Redesigning a nanobody against a fungal cupin domain

The target is a cupin type-2 domain-containing protein from Cutaneotrichosporon oleaginosum.

Target sequence: MAVTPSAARYITGHDASGKSVFLYEGAIPTFTAGLDAVTQHGLPWSAADPPDLADNTDTQLTTTTQIHTGAGSTARFLVVPPGNTAVMHRTATLDYIIIQKGEIVLELDDGSERVCREGDLVVQRGTNHAWHNRSDKPCQFYAIILTAPLPKINGKQLEASHA

Starting nanobody (both chains are numbered sequentially): QVQLVESGGGLVQAGDSLRLACAASGIISNLKAMGWFRQAPGKEREYIARIVWSKPNRYYADSVKGRYTISRDNAKNTAYLQMNSLKPEDTANYYCAAYVLHKNEENNDISFYWGQGTQVTVSS

Backbone model:
């Protein structure tokens, strides 16, 4: 059964006189990326930290590159098809994640798992984790990802890892 | 149109091995992956394994790691599931799945397709 992702972006900004306007809008294009070859990604916006709200440049990406290359934030849209299992990893980010459709399992490195369902909010605070879609339905979600340094806990500097 | 035909199911004893095959046909020039799911009586269909069609990457659910191996033959557009050390708990209807990228003027999307299923019954 085919599932077509359906999400649009509305990006506001300012015209030359300072009036609030819509700058860019429409469907968020998606592309496949990564080793699993089936997860679809949309990258509708990113911003520096601090953001320059006078800069109207469209920052949407239509192919995969490094999502975070410095301080800042990225809005991502993901469609994870049935039967997806990711490798445990950590990123130097604070992630706000809202499950829009379907469900997905979040596993942490203490072995615990939680099923995250439509409407749930997940806040990932630089934690080592893996995502699994063990269901027979796709999962769709937004992730708002902020670059952040990983903490030193009990004298140990936590490290980003590659999946 | 994509068609998936599973074969190789049957009745076996605990401890036996069995090999399932799934042949894909139709509009499959952009086949990205194939996988296997199963559904035991009274349970939801669950993911077992997936193999990427152009790379060596293979993925397994924890419940079958170490006992099942997924493989492919690209020339025959066929995925295989080798199941070893079978247990009565592995009794289920086994479904093949295919993940096909369809491109058109408006979008790129991944469609997934199901086979009819093949029954595996493991007796003690």
């Amino acid at each position: 059964m085919a599932v077509t992702p359906s999400a649009a972006r509305y990006i506001t900004g300012h015209d030359a006189s300072g009036k609030s306007v819509f700058l860019y809008e429409g469907a968020i294009p998606t592309f496949t990326a990564g080793l699993d070859a089936v997860t679809q990604h949309g990258l509708p916006w990113s911003a520096a930290d601090p953001p320059d709200l006078a800069d109207n440049t469209d920052t949407q990406l239509t192919t995969t590159t490094q999502i975070h290359t410095g301080a800042g934030s990225t809005a991502r849209f993901l469609v994870v098809p049935p039967g997806n299992t990711a490798v445990m990893h950590r990123t130097a980010t604070l992630d706000y994640i809202i499950i829009q459709k379907g469900e997905i399992v979040l596993e942490l490195d203490d072995g615990s798992e939680r099923v995250c369902r439509e409407g749930d909010l997940v806040v990932q605070r630089g934690t080592n984790h893996a995502w699994h879609n063990r269901s027979d339905k796709p999962c769709q979600f937004y992730a708002i990802i902020l670059t952040a340094p990983l903490p030193k806990i009990n004298g140990k500097q936590l490290e980003a890892s590659h999946a | 149109q994509v068609q998936l035909v599973e074969s190789g199911g049957g009745l076996v004893q605990a401890g036996d091995s069995l090999r399932l095959a799934c042949a894909a046909s139709g509009i499959i020039s952009n086949l990205k992956a194939m996988g296997w799911f199963r559904q035991a009586p009274g349970k939801e269909r669950e993911y077992i394994a997936r193999i990427v069609w152009s790379k060596p990457n293979r993925y397994y659910a924890d419940s079958v790691k170490g006992r099942y191996t997924i493989s492919r033959d690209n020339a025959k557009n066929t995925a295989y599931l080798q199941m070893n050390s079978l247990k009565p708990e592995d009794t289920a209807n086994y479904y093949c799945a295919a993940y096909v990228l369809h491109k058109n003027e408006e979008n790129n999307d991944i469609s997934f397709y199901w086979g009819q299923g093949t029954q595996v019954t493991v007796s003690s």

Every structure and effect on binding described here is a computed estimate, and none has been measured.

Q: The binder's His102, in CDR3, has no lasting contact with the target. What does H102R do?

A: Predicted affinity is essentially unchanged, and the starting design remains the current lead. Arg102 finds no partner either, which probably explains the indifference, although the binder's Ile110 gains a backbone hydrogen bond with target Val3.

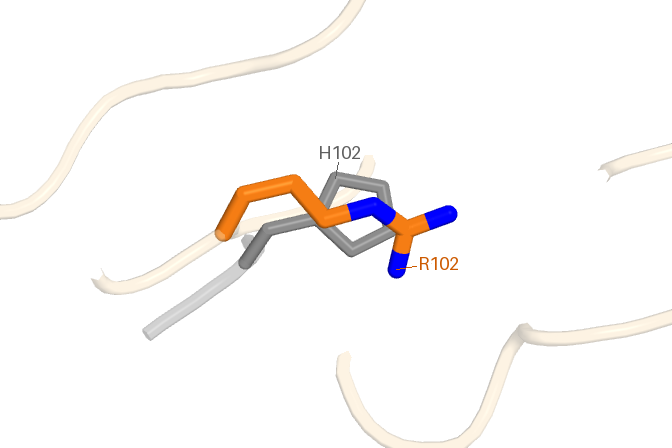
H102R, with no target residue near enough to draw; close-ups show old side chains in gray, new ones in orange and target residues in blue. Each close-up shows one of several predicted models, with close polar atoms joined by dashes; the description keeps to bonds found in a majority of the models.

Q: The binder's Lys32, in CDR1, grazes target Ala37 and Val38. How does K32S fare?

A: Predicted binding stays about level, and the replacement is not kept. Serine brushes the same residues, suggesting that lysine's length and charge contribute little.

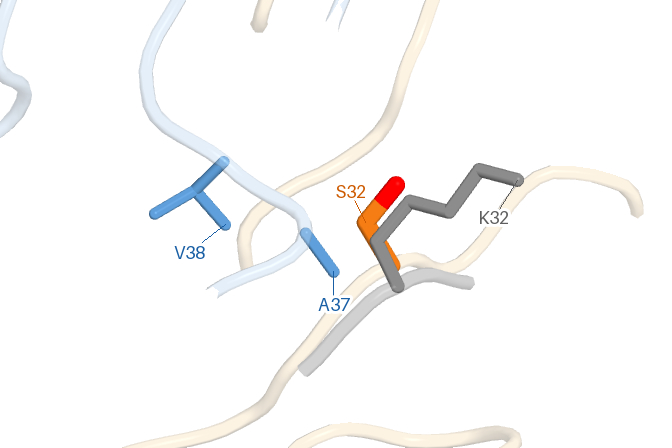
K32S beside target Ala37 and Val38.

Q: In the binder, CDR2's Asn57 brushes target Leu35, CDR3's Asn107 brushes target Thr4, and Phe112 rests on target Pro82 while bonding backbone to backbone with target Met1. What follows from N57D, N107Y and F112G?

A: The variant is predicted to weaken binding greatly and is dropped. It has no reliable modelled pose. Glycine removes the side chain that covers target Pro82, a plausible cost, but the replacements cannot be judged separately.

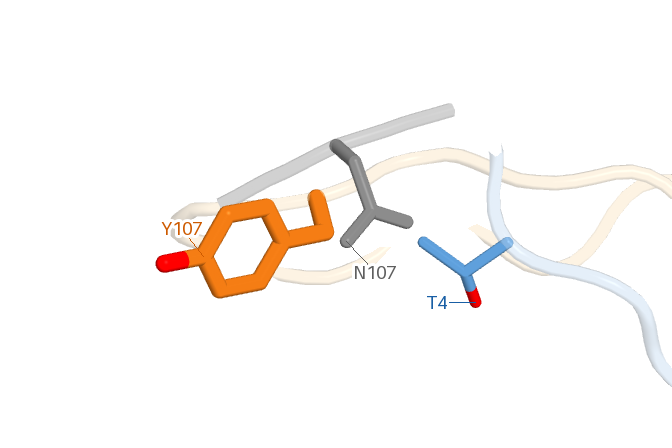
N107Y near target Thr4, with the variant laid onto the earlier design's pose.

Q: A variant combines K32R, Y59G, N104G and N108Q. Binder Lys32 makes only glancing contact, and Tyr59 in CDR2 lies against target Asp36 and hydrogen-bonds to the backbone of target Leu35. In CDR3, Asn104 is free, while Asn108 bonds through its backbone to target Thr30 and Gln40. What happens?

A: Predicted affinity is higher, and this becomes the current lead. Arg32 hydrogen-bonds to the backbone of target Ala37, and Gln108 keeps the earlier bonds while pairing backbones with target Thr30. Gly59 only skims target Thr85, and Gly104 stays free. The binder's Arg50 also gains a bond to the backbone of target Pro82. The added bonds may outweigh the lost tyrosine contacts, though no single replacement can take the credit.

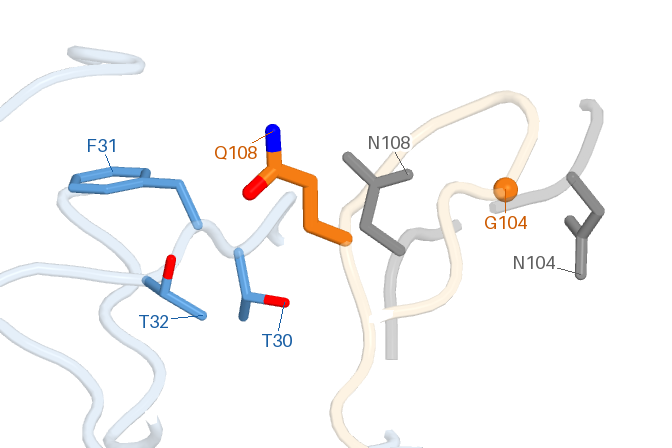
N108Q and N104G, with target Thr30, Phe31 and Thr32.

Q: In the current lead, Asn107 sits against target Pro29 and Thr30. What is the effect of N107L?

A: It is predicted to weaken binding and is set aside. Leucine settles against target Ser6 instead, and the binder's Ile110 loses touch with target Thr32. The greasier side chain may pull CDR3 out of position.

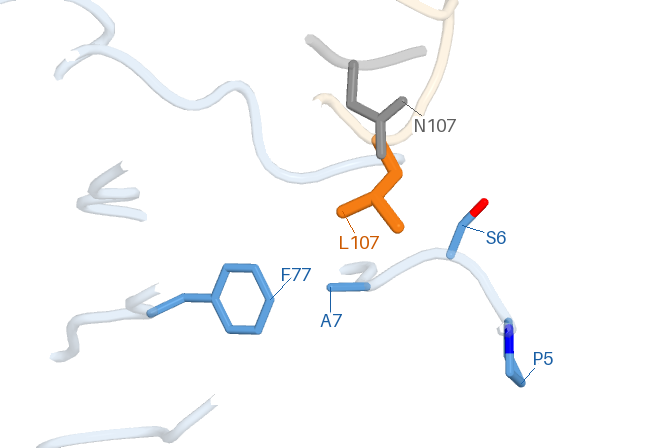
N107L with target Pro5, Ser6, Ala7 and Phe77, the old binder laid onto the new pose.

Q: The binder's Gly59 makes faint contact with target Thr85. What about G59D?

A: Predicted affinity falls, so glycine stays. Asp59 touches and hydrogen-bonds to target Asn84, and the binder's Gln108 gains bonds to target Thr32. However, the binder's Arg50 trades its bond to the backbone of target Gly83 for one to Asn84. A nearby negative charge may divert this arginine, at a cost the new bonds do not repay.

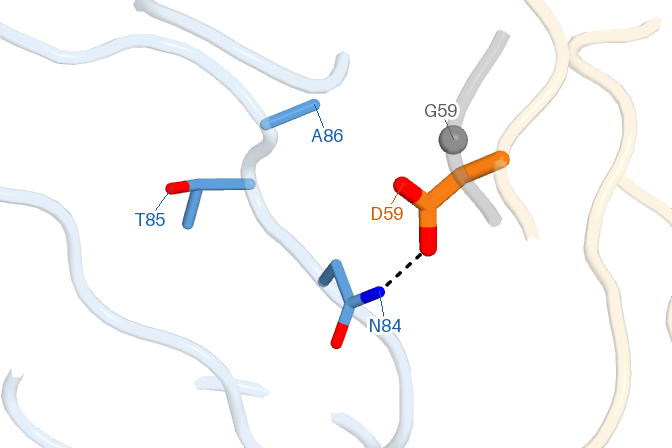
G59D beside target Asn84, Thr85 and Ala86.

Q: Binder Arg32 bonds to the backbone of target Ala37. Tyr99 in CDR3 lies on target Val38 and Pro81 and bonds to the backbone of target Pro82, the proline that Phe112 covers. How do R32G, Y99F and F112Y perform together?

A: Predicted affinity is far lower, and the current lead stands. No dependable pose emerges. Losing both the arginine and the hydroxyl of Tyr99 removes hydrogen-bond donors, which could contribute, as could the new hydroxyl at 112.

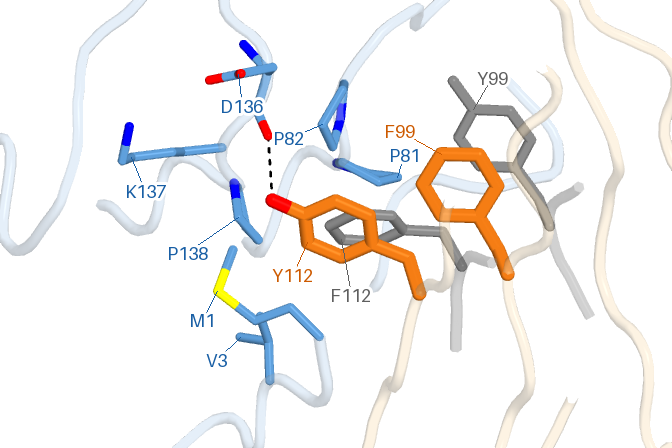
F112Y and Y99F, with target residues including Met1, Pro81, Pro82 and Asp136.

Q: The binder's Ala33, in CDR1, just reaches target Val38. What does A33R bring?

A: This replacement is predicted to weaken binding and is not kept. Arg33 leans on target Val38 and bonds to the backbone of target Pro82 and Gly83. The binder's Arg50 loses those very bonds, along with its salt bridge to target Asp36. The two arginines appear to compete for one site.

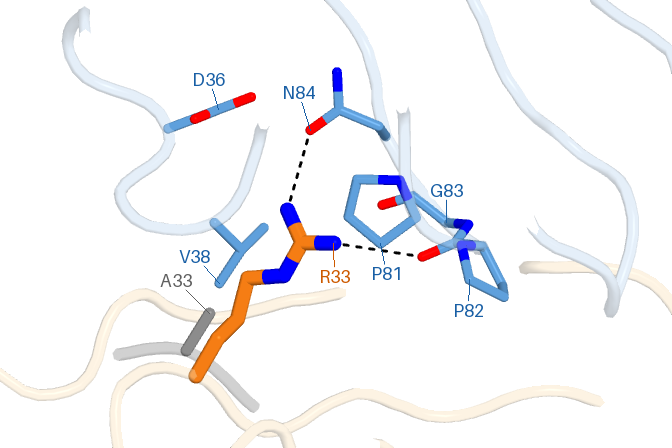
A33R among target Asp36, Val38 and Pro81 through Asn84.

Q: Binder Arg50, in CDR2, forms a salt bridge with target Asp36 and bonds to the backbone of target Pro82 and Gly83. Tyr99 also bonds to that proline, while Asp109 in CDR3 lightly touches target Val3 through Pro5, Thr30 and Gln40. What results from R50G, Y99W and D109Y?

A: Predicted binding is much weaker, and the variant is discarded. Trp99 keeps its bond and spreads over more of the target loop, but Gly50 contacts nothing and Tyr109 only grazes target Thr4 and Gln40. The binder's Val52, Gln108 and Ile110 lose contacts too. The missing arginine is the likeliest cause, though it is not isolated here.

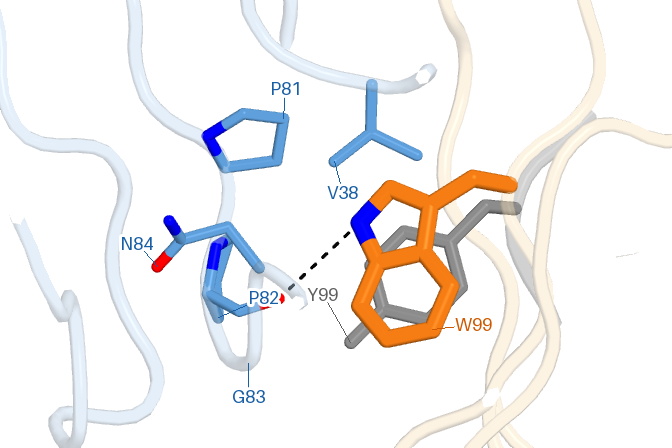
Y99W beside target Val38 and Pro81 through Asn84.

Q: Binder Arg58 in CDR2 skims target Thr85, His102 is free, and Asp109 makes light contacts around target Thr4. How do R58T, H102R and D109E fare?

A: Together they are predicted to strengthen binding, and all enter the current lead. The replaced positions make much the same contacts as before, while the binder's Gln108 gains a bond to the backbone of target Thr32. H102R alone was neutral earlier, which hints at the other replacements, but the contacts do not clearly explain the gain.

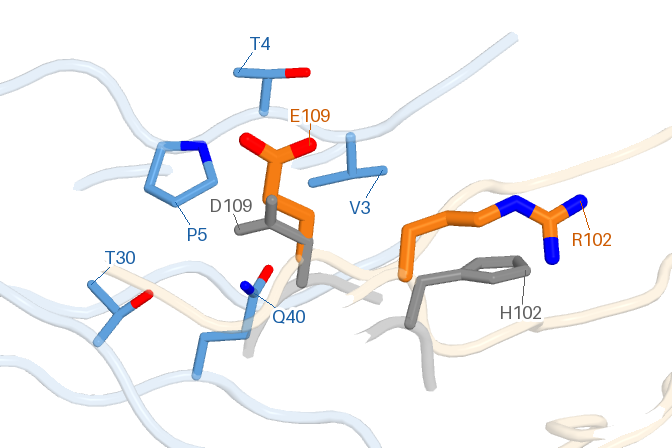
D109E and H102R, with target Val3, Thr4, Pro5, Thr30 and Gln40.

Q: Along the binder's CDR3, Gln108 bonds to target Thr30, Thr32 and Gln40, and Ile110 nestles against target Thr32, Val38 and Gln40. Ser111 touches target Ala2, and Phe112 meets target Met1 and Pro82. What do Q108Y, I110L, S111I and F112M do?

A: Predicted affinity is lower, and none is carried forward. Tyr108 loses the hydrogen bonds, Leu110 shifts from target Thr32 and Gln40 toward Val3 and Pro81, and the binder's Arg32 loses a bond to target Thr32. Ile111 and Met112 largely preserve the old contacts, so a looser hold around target Thr30 and Thr32 is the probable reason.

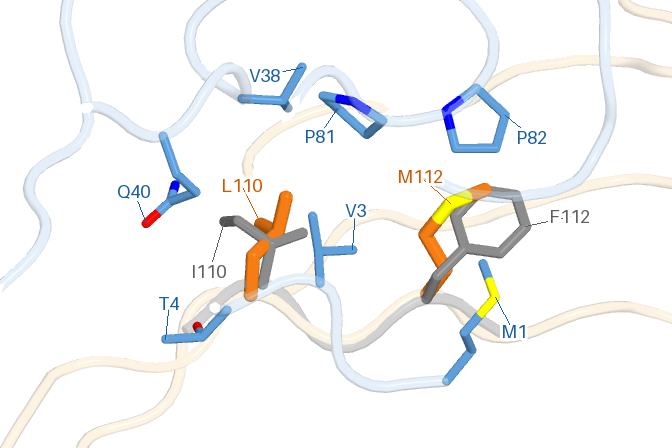
I110L and F112M, with target residues including Met1, Val3, Val38, Pro81 and Pro82.

Q: Binder Arg32 bonds to target Thr32 and Ala37, Arg50 to target Asp36, Pro82 and Gly83, and Tyr99 to target Pro82. Tyr113 in CDR3 brushes target Met1. What comes of R32L, R50Y, Y99W and Y113V?

A: Predicted affinity drops sharply, leaving the current lead in place. The model cannot place this variant with confidence. Neither leucine nor tyrosine offers arginine's charge or its array of hydrogen-bond donors, which may explain much of the loss.

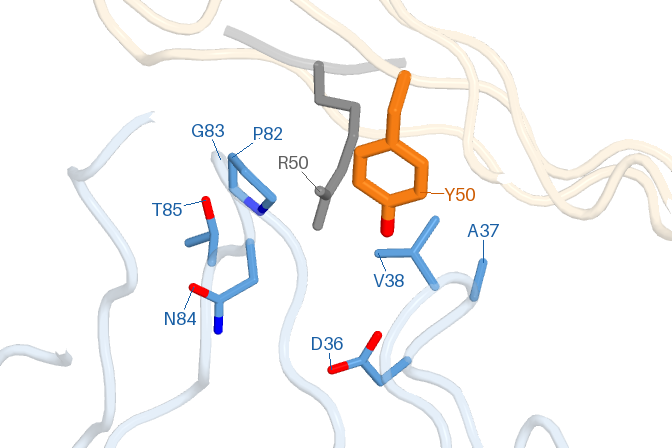
R50Y near target Asp36 through Val38 and Pro82 through Thr85.

Q: Binder Arg32 bonds to target Thr32 and Ala37, Leu101 in CDR3 grazes target Thr32, Asn107 touches target Pro29, and Phe112 covers target Pro82. What about R32I, L101Q, N107Q and F112Y?

A: This set is predicted to weaken binding severely and is rejected. Its pose is uncertain. Like an earlier variant with a similar outcome, it removes Arg32 and introduces Tyr112, so either could be involved. Serine was tolerated in place of the original Lys32, so arginine there need not be essential.

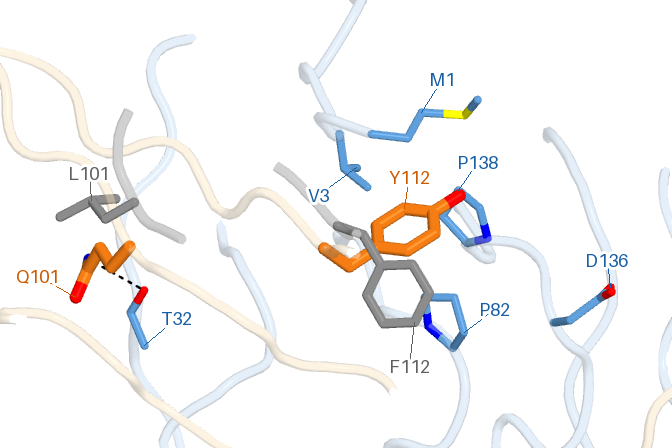
F112Y and L101Q, with target residues including Met1, Thr32 and Pro82.

Q: Binder Asn57 now bonds to the backbone of target Leu35. In CDR3, Leu101 skims target Thr32, and Glu106 skims target Pro29 and Thr30. How do N57Q, L101W and E106P turn out?

A: Predicted affinity is much lower, so the current lead is retained. Gln57 loses the hydrogen bond, Trp101 adds no real contact, and Pro106 meets target Ala27. The binder's Val52 leaves target Asp36, and Gln108 loses its backbone pairing with target Thr30. Proline may distort CDR3 while the longer glutamine unsettles CDR2.

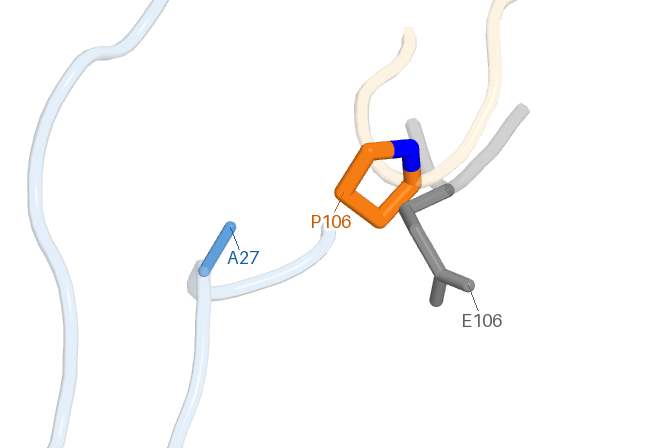
E106P beside target Ala27.

Q: Binder Arg50 links target Asp36 to the backbone of target Pro82 and Gly83. What does R50H do alone?

A: It is predicted to weaken binding drastically, and arginine stays. No convincing pose is found. Histidine is shorter and mostly uncharged, so it probably cannot span the two target loops. This isolates position 50 and agrees with the variants carrying glycine or tyrosine there.

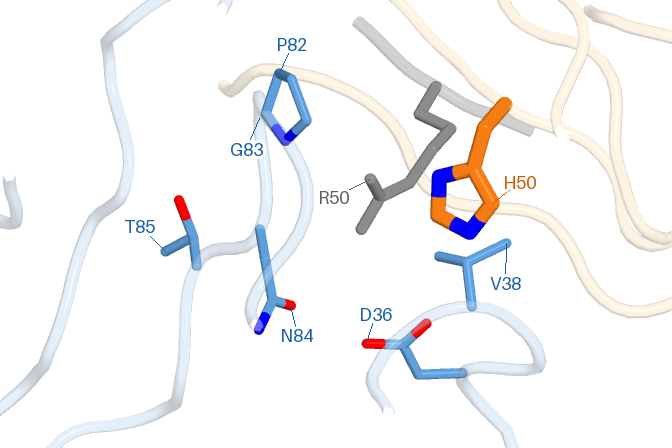
R50H among target Asp36, Val38 and Pro82 through Thr85.

Q: Binder Phe112 lies on target Pro82 and pairs backbones with target Met1. What is the effect of F112V?

A: Predicted affinity rises, and the variant becomes the current lead. Valine keeps the contact with target Pro82 but gives up the Met1 bond. A compact hydrophobic side chain may fit this spot more easily, though the contacts alone do not show why.

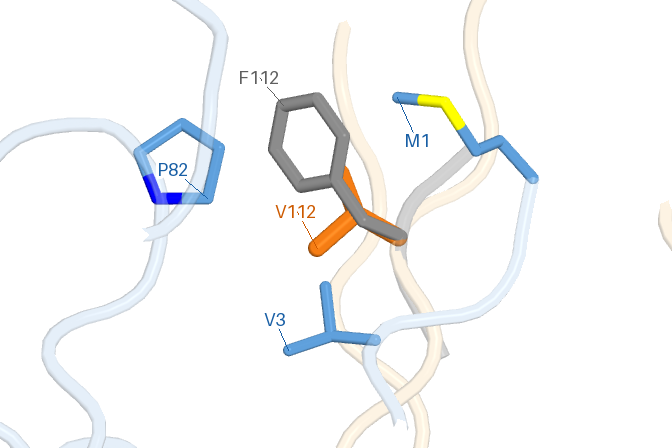
F112V beside target Met1, Val3 and Pro82.

This last variant is the best overall, with predicted affinity far higher than at the start and a confidently modelled interface. It carries K32R, R58T, Y59G, H102R, N104G, N108Q, D109E and F112V.

Final nanobody: QVQLVESGGGLVQAGDSLRLACAASGIISNLRAMGWFRQAPGKEREYIARIVWSKPNTGYADSVKGRYTISRDNAKNTAYLQMNSLKPEDTANYYCAAYVLRKGEENQEISVYWGQGTQVTVSS

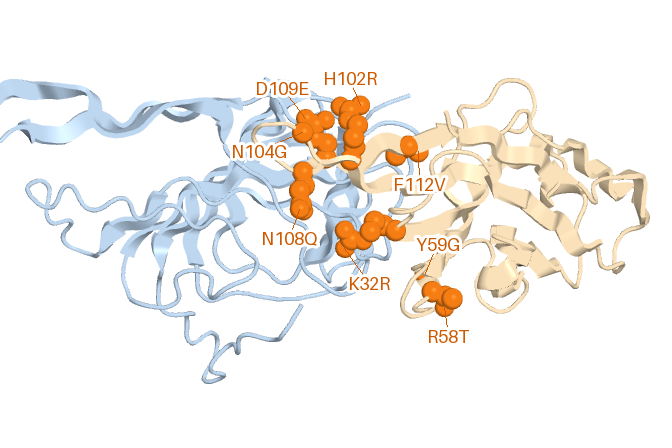
The final complex, with the target in pale blue, the binder in pale orange and side chains that differ from the start as orange spheres.

The predictions favor a binder that grips the target's loops at Asp36 to Val38 and Pro81 to Asn84. The clearest need is the binder's Arg50, whose reach and charge join them. Its Arg32 and Tyr99 add hydrogen bonds, while Val52, Ile110 and a compact Val112 supply hydrophobic contact. Gln108 holds target Thr30 and Gln40, and Glu109 bonds to target Thr4. The unchanged framework contributes through Phe37, Tyr47 and Trp114, and through Arg45's salt bridge with target Asp136.

The predictions disfavor replacing the binder's Arg50, or disturbing it with arginine at 33 or aspartate at 59. They also argue against leucine at 107 and, less certainly, against proline at 106 or tyrosine at 108 or 112. Extra contacts tend not to pay when they displace the ones anchoring the loops.